Side-chain changes in a minibinder against a BamE domain protein

The target was an outer membrane protein assembly factor BamE domain-containing protein from Planctomycetota.

Target sequence, possibly a single domain: MSQIKNLLLLCCLLLFTGCGNPITKDNYSEIKTGMTIDEVESILGTGTEQASSDASFGGISIDMKSMVWQDEEKIISITFSHDKVQSKSQIGL

Starting minibinder: SSLRQQIIDANENNVNNPLDFLAKFIDYIIDKFLKEGGDDVLKKIADAIDAATKVVQKIIDAQTKEAKAWLKKVDDSQ

All structures and effects on binding were computed, and none was measured experimentally.

The first candidate, I29Q/F33Y, greatly reduced predicted binding relative to the starting baseline. On the binder's first helix, Ile29 had rested against target Phe57, while Phe33 covered target Phe57, Gly58 and Ile60. The variant could not be placed reliably, perhaps because both changes brought polar groups to a greasy patch.

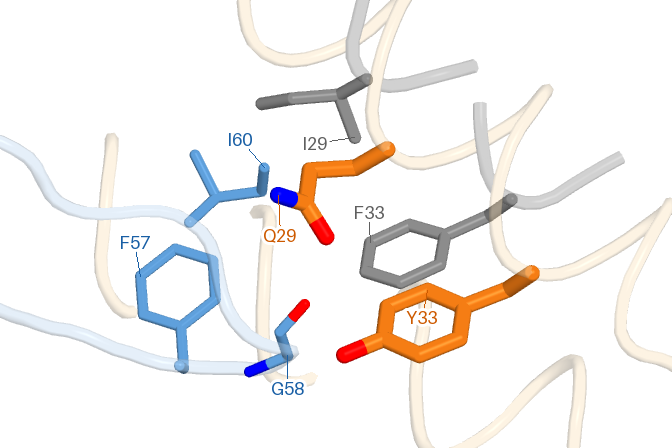
F33Y and I29Q are shown with old side chains in gray, new ones in orange, and target Phe57, Gly58 and Ile60 in blue. Throughout, dashed lines are the polar contacts of just the one model drawn; the text counts only contacts that most of the models share.

With I29Y/Q63L, the modelled interaction became much weaker. Tyrosine added bulk beside target Phe57, and leucine could not make the hydrogen bond from Gln63, on the binder's second helix, to target Thr79. Either could have mattered, and no dependable complex emerged.

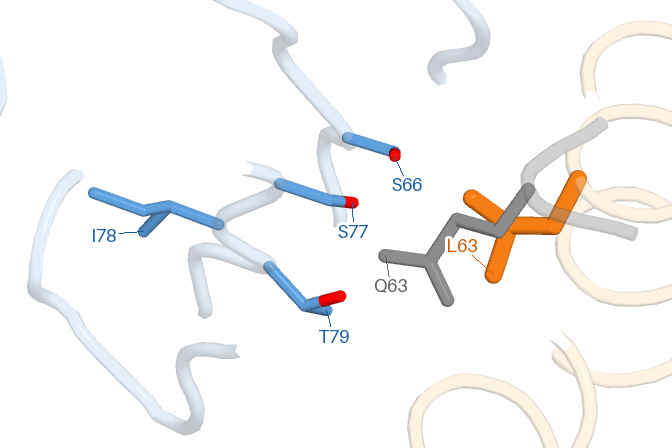
Q63L is shown with target Ser66, Ser77, Ile78 and Thr79.

F33I/Q63F was far inferior by the score. It removed the binder's aromatic ring beside target Phe57 and again gave up the hydrogen bond to target Thr79. The binding geometry was uncertain, so the cost could not be divided between them.

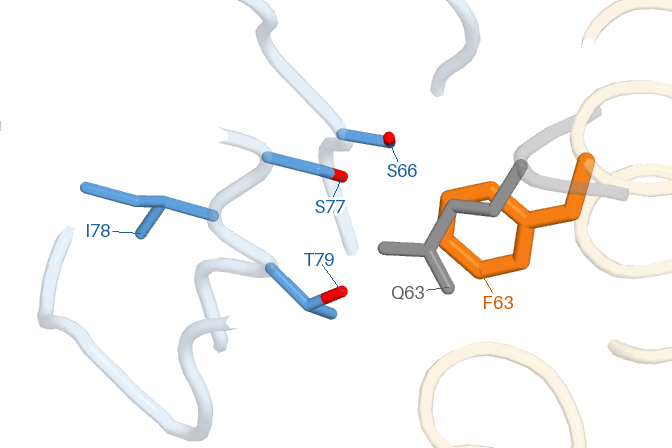
Q63F appears beside target Ser66, Ser77, Ile78 and Thr79.

A10N/V55A reduced predicted binding. Binder Ala10 had only grazed target Gln90 and Ile91, whereas binder Val55 sat among target Ser53, Asp54, Ile62 and Met64. Trimming the valine may have left a hollow, although the model was too uncertain to show one.

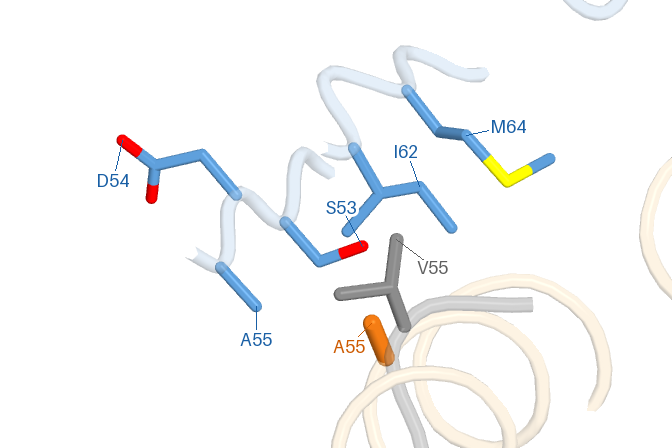
V55A is drawn with target Ser53, Asp54, Ala55, Ile62 and Met64.

Predicted binding fell sharply with I29Y/K32L. Binder Ile29 and Lys32 had leaned on target Phe57 and Ile60, respectively, and the variant found no convincing position. Both candidates carrying Tyr29 had fared badly, suggesting a poor fit for the ring, though it was never tried alone.

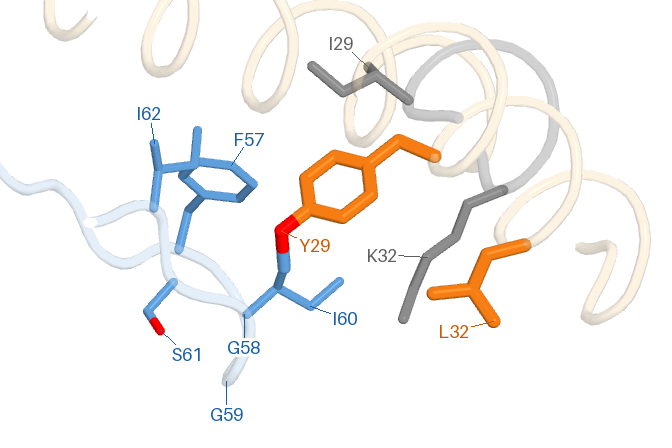
I29Y and K32L are shown along the target stretch from Phe57 to Ile62.

N14Y/Y28R left predicted binding essentially unchanged. Binder Asn14 had touched target Lys88 and Ser89, but its replacement found no stable partner, and binder Arg28 only brushed target Ile60, where the tyrosine had rested. Those contacts seemed dispensable, or were offset by binder Phe25 reaching target Ser61. The baseline stayed.

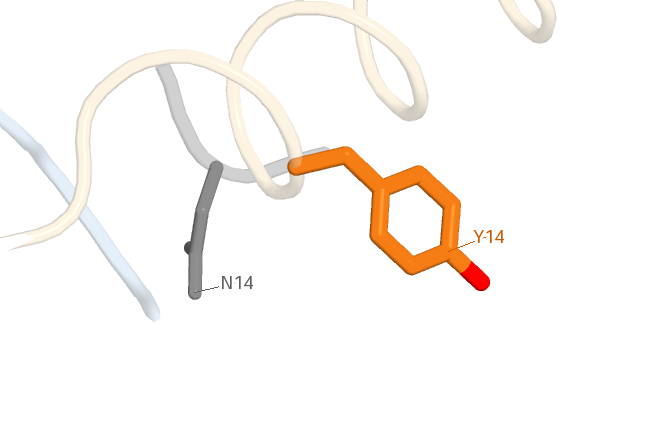
N14Y is shown with the old binder laid onto the new pose and no target residue near enough to draw.

F25Y/A48K weakened the modelled interaction greatly. Binder Phe25 had nestled among target Phe57, Ile60 and Ile62, with binder Ala48 also against that phenylalanine. Burying a hydroxyl or crowding in a lysine could each be costly, but there was no trustworthy arrangement to inspect.

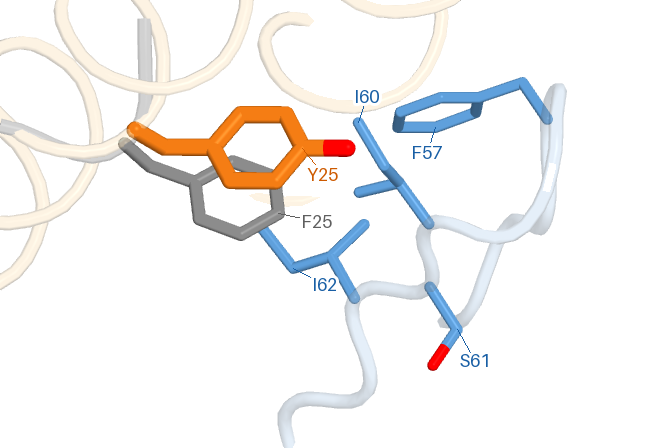
F25Y is laid onto the earlier design's pose, with target Phe57, Ile60, Ser61 and Ile62.

A51K/W70R greatly improved predicted binding and became the baseline. On the binder's second helix, Lys51 kept alanine's contact with target Phe57. Binder Trp70 had touched target Glu73, Ile75 and Ile91, of which arginine retained only Ile75. Meanwhile, binder Ile7 settled against target Ile91, and binder Gln6 and Asn13 gained hydrogen bonds to the target backbone at Gly92 and Lys88, although some packing on target Ile60 and Lys88 was lost. Removing the bulky indole may have let the first helix approach, but neither change was isolated.

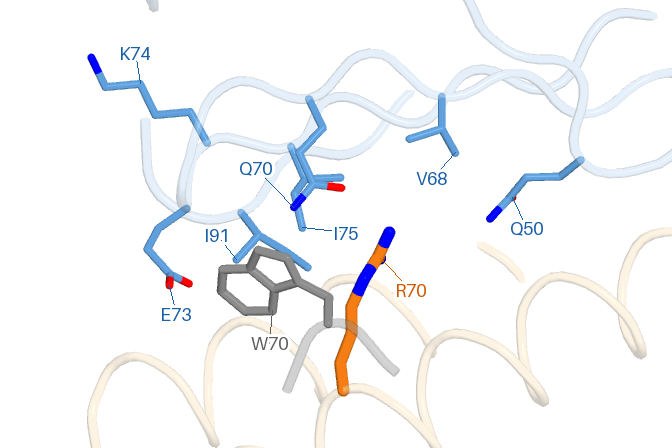
W70R is shown with target residues including Val68, Glu73, Ile75 and Ile91.

Adding P18N/A48G strengthened the modelled interaction, and both changes were carried forward. Binder Asn18, like the proline, only skimmed target Met64 and Thr79, while Gly48 kept little of alanine's contact with target Phe57. Binder Phe25 and Phe33 regained target Ile60, and binder Glu66 reached target Gln50. In exchange, binder Phe25 left target Phe57 and binder Ala52 left target Ile62. The benefit plausibly came from the helices resettling, since neither new residue offered much contact.

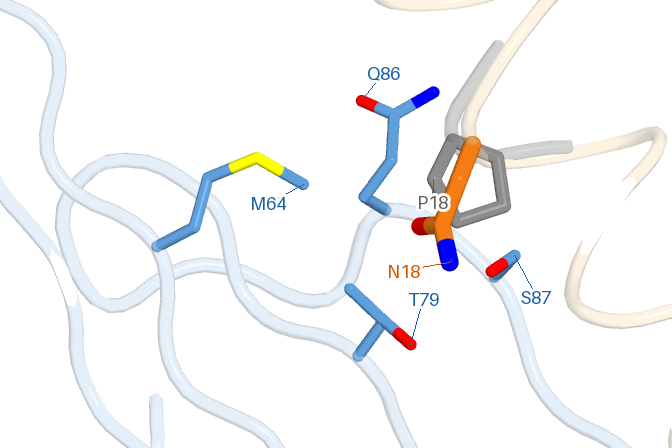
P18N appears with target Met64, Thr79, Gln86 and Ser87.

Against this new baseline, I7R/G48N was far inferior by the score. Binder Arg7 still lay against target Ile91, and Asn48 made fuller contact with target Phe57 than glycine had. However, binder Ile29 and Phe33 lost that ring, and binder Asn13 lost its hydrogen bond. A larger residue at 48 may have displaced better partners, though the added charge at 7 could also have hurt.

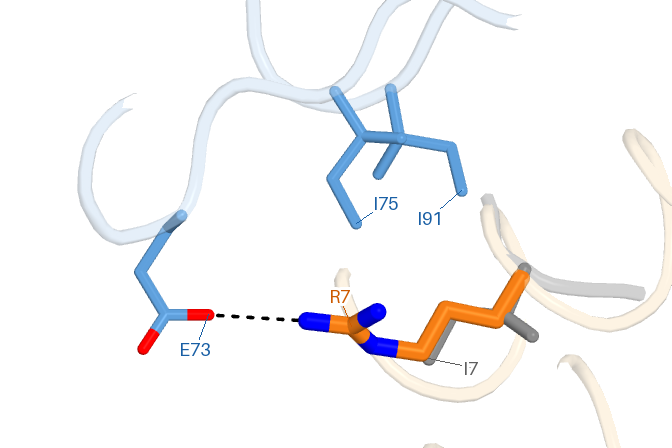
I7R is drawn with target Glu73, Ile75 and Ile91.

Q6L/I59Y reduced predicted binding by a wide margin. Binder Ile59 had fitted against target Ala51, Ser52, Met64 and Lys65. Tyrosine kept most of this and added hydrogen bonds to target Thr79 and the Ser66 backbone. Yet binder Leu6 could not replace glutamine's bond to target Gly92, binder Asn13 and Lys58 lost their bonds to the target backbone, and binder Val55 left target Met64. The new bonds apparently did not repay those losses.

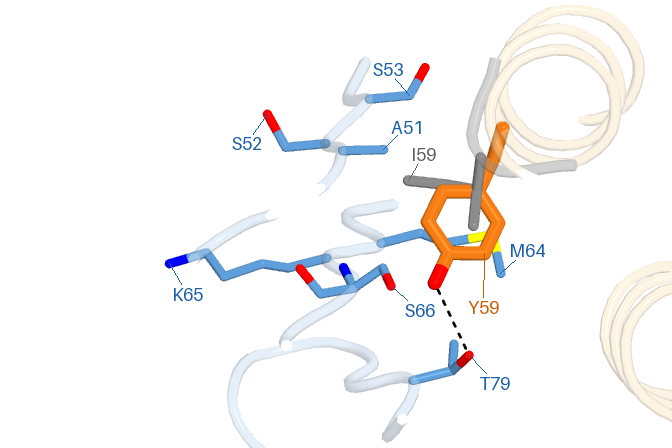
I59Y is shown with target residues including Ala51, Met64, Lys65, Ser66 and Thr79.

The modelled interaction weakened with F21Y/I59G. Binder Phe21 had lain across target Ile62, Met64, Ser81 and Gln86; tyrosine gained a hydrogen bond to the serine but lost the methionine. Binder Gly59, lacking a side chain, gave up isoleucine's packing and merely grazed target Ser53, while binder Lys58 again lost its bond. Poorer hydrophobic coverage around target Met64 was a plausible cause.

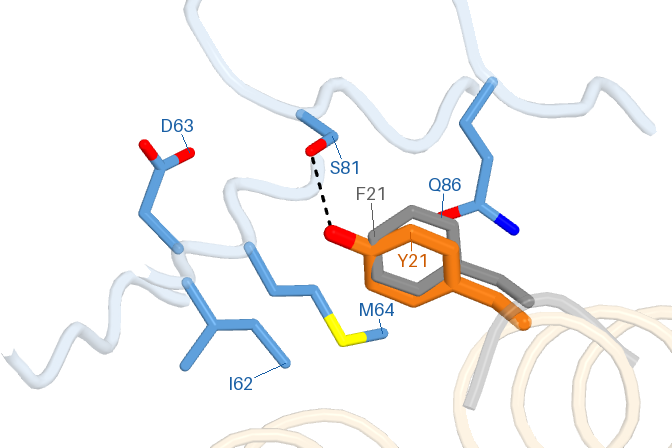
F21Y appears with target Ile62, Asp63, Met64, Ser81 and Gln86.

Y28V/K51I made no appreciable difference to predicted binding and was not kept. The shorter binder Val28 scarcely reached target Ile60, while binder Ile51 met target Phe57 as lysine and alanine had. This suggested that the charge at 51 was not essential.

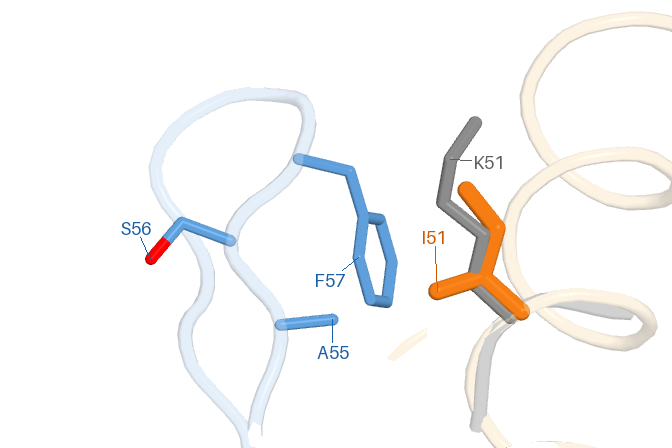
K51I is shown beside target Ala55, Ser56 and Phe57.

Y28L/V41A was about level by the score, leaving the baseline in place. Binder Leu28 preserved the contact with target Ile60, so an aromatic ring seemed unnecessary there. Position 41, on the binder's second helix, had no consistent target contact as either valine or alanine.

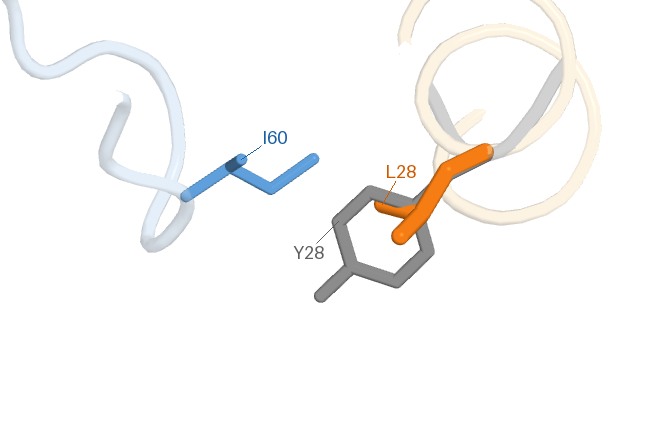
Y28L is drawn with target Ile60.

Predicted binding was reduced by Y28F/V55F. Binder Phe28 stayed on target Ile60. Binder Phe55 kept valine's neighbours, added target Asp63 and made a backbone hydrogen bond to target Ser53. However, binder Phe33 came away from target Phe57 and Ile60, and binder Val56 from target Met64. Given the tolerance seen at 28, the likelier explanation was that the ring at 55 wedged nearby surfaces apart.

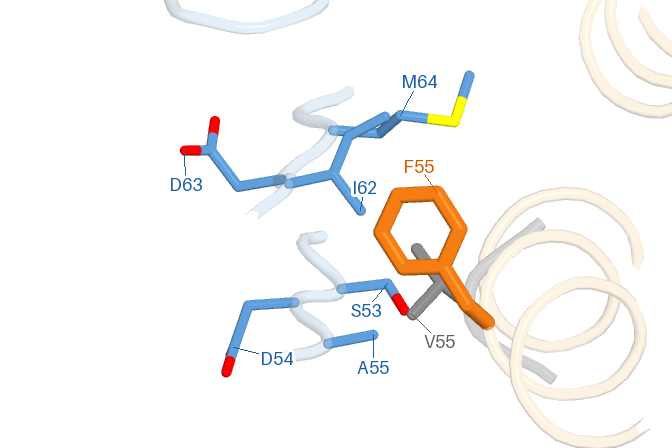
V55F is shown with target Ser53, Asp54, Ala55, Ile62, Asp63 and Met64.

With A10S/N14Q, the modelled interaction held roughly steady, and the baseline was retained. Binder Ser10 kept alanine's contact with target Ile91 and hydrogen-bonded to target Ser89, while binder Gln14 lost asparagine's bond to that same serine. One polar partner may simply have substituted for another.

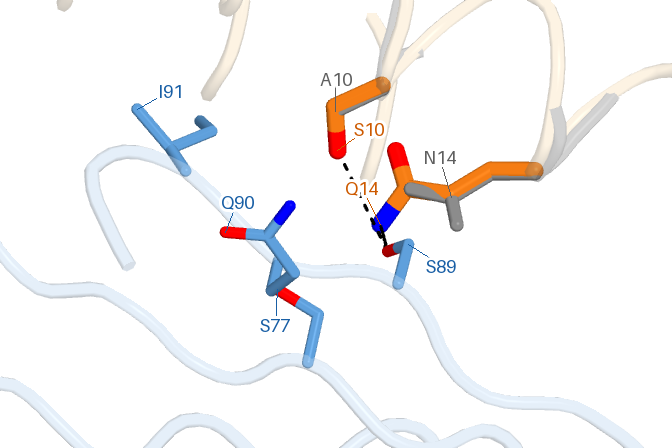
A10S and N14Q appear with target Ser77, Ser89, Gln90 and Ile91.

N13D/Y28H left predicted binding about the same and was not adopted. Binder Asp13 lost the amide's hydrogen bond to the backbone of target Lys88, and binder His28 made only glancing contact with target Ile60. That bond therefore seemed expendable, making its loss an unlikely sole explanation for the earlier setbacks.

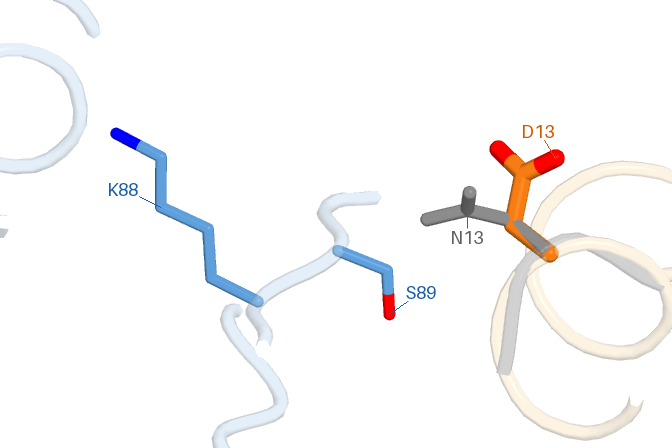
N13D is shown with target Lys88 and Ser89.

The best design overall carried P18N/A48G/A51K/W70R. Its predicted binding was greatly improved over the start, and its interface was modelled with confidence.

Final sequence: SSLRQQIIDANENNVNNNLDFLAKFIDYIIDKFLKEGGDDVLKKIADGIDKATKVVQKIIDAQTKEAKARLKKVDDSQ

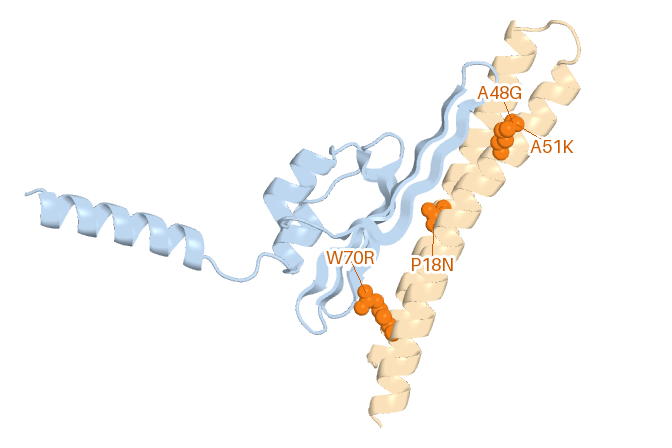
The final complex is shown with the target in pale blue, the binder in pale orange and side chains differing from the start as orange spheres.

Taken together, the predictions favored a closely fitted hydrophobic face over target Phe57, Ile60, Ile62 and Met64. The binder supplied it through aromatic Phe21, Phe25 and Phe33 and aliphatic Ile29, Val55, Val56 and Ile59, with Ile7 covering target Ile91 nearby. Around this face they favored polar side chains able to hydrogen-bond: binder Gln6 and Lys58 to the target backbone at Gly92 and Ser52, and binder Gln63 to target Ser66 and Thr79. Because changes came in pairs, these individual preferences remained inferences.

On the binder, the favored combinations were Lys51 with Arg70 and Asn18 with the small Gly48, while positions 13, 14, 28, 41 and 51 appeared tolerant. The changes to avoid, by these predictions, were adding polar groups to the hydrophobic face, putting hydrophobic residues at 6 or 63, placing a large side chain at 48, and making 55 or 59 much larger or smaller. Extra contacts at one residue did not improve predicted binding when the surrounding hydrophobic packing came apart.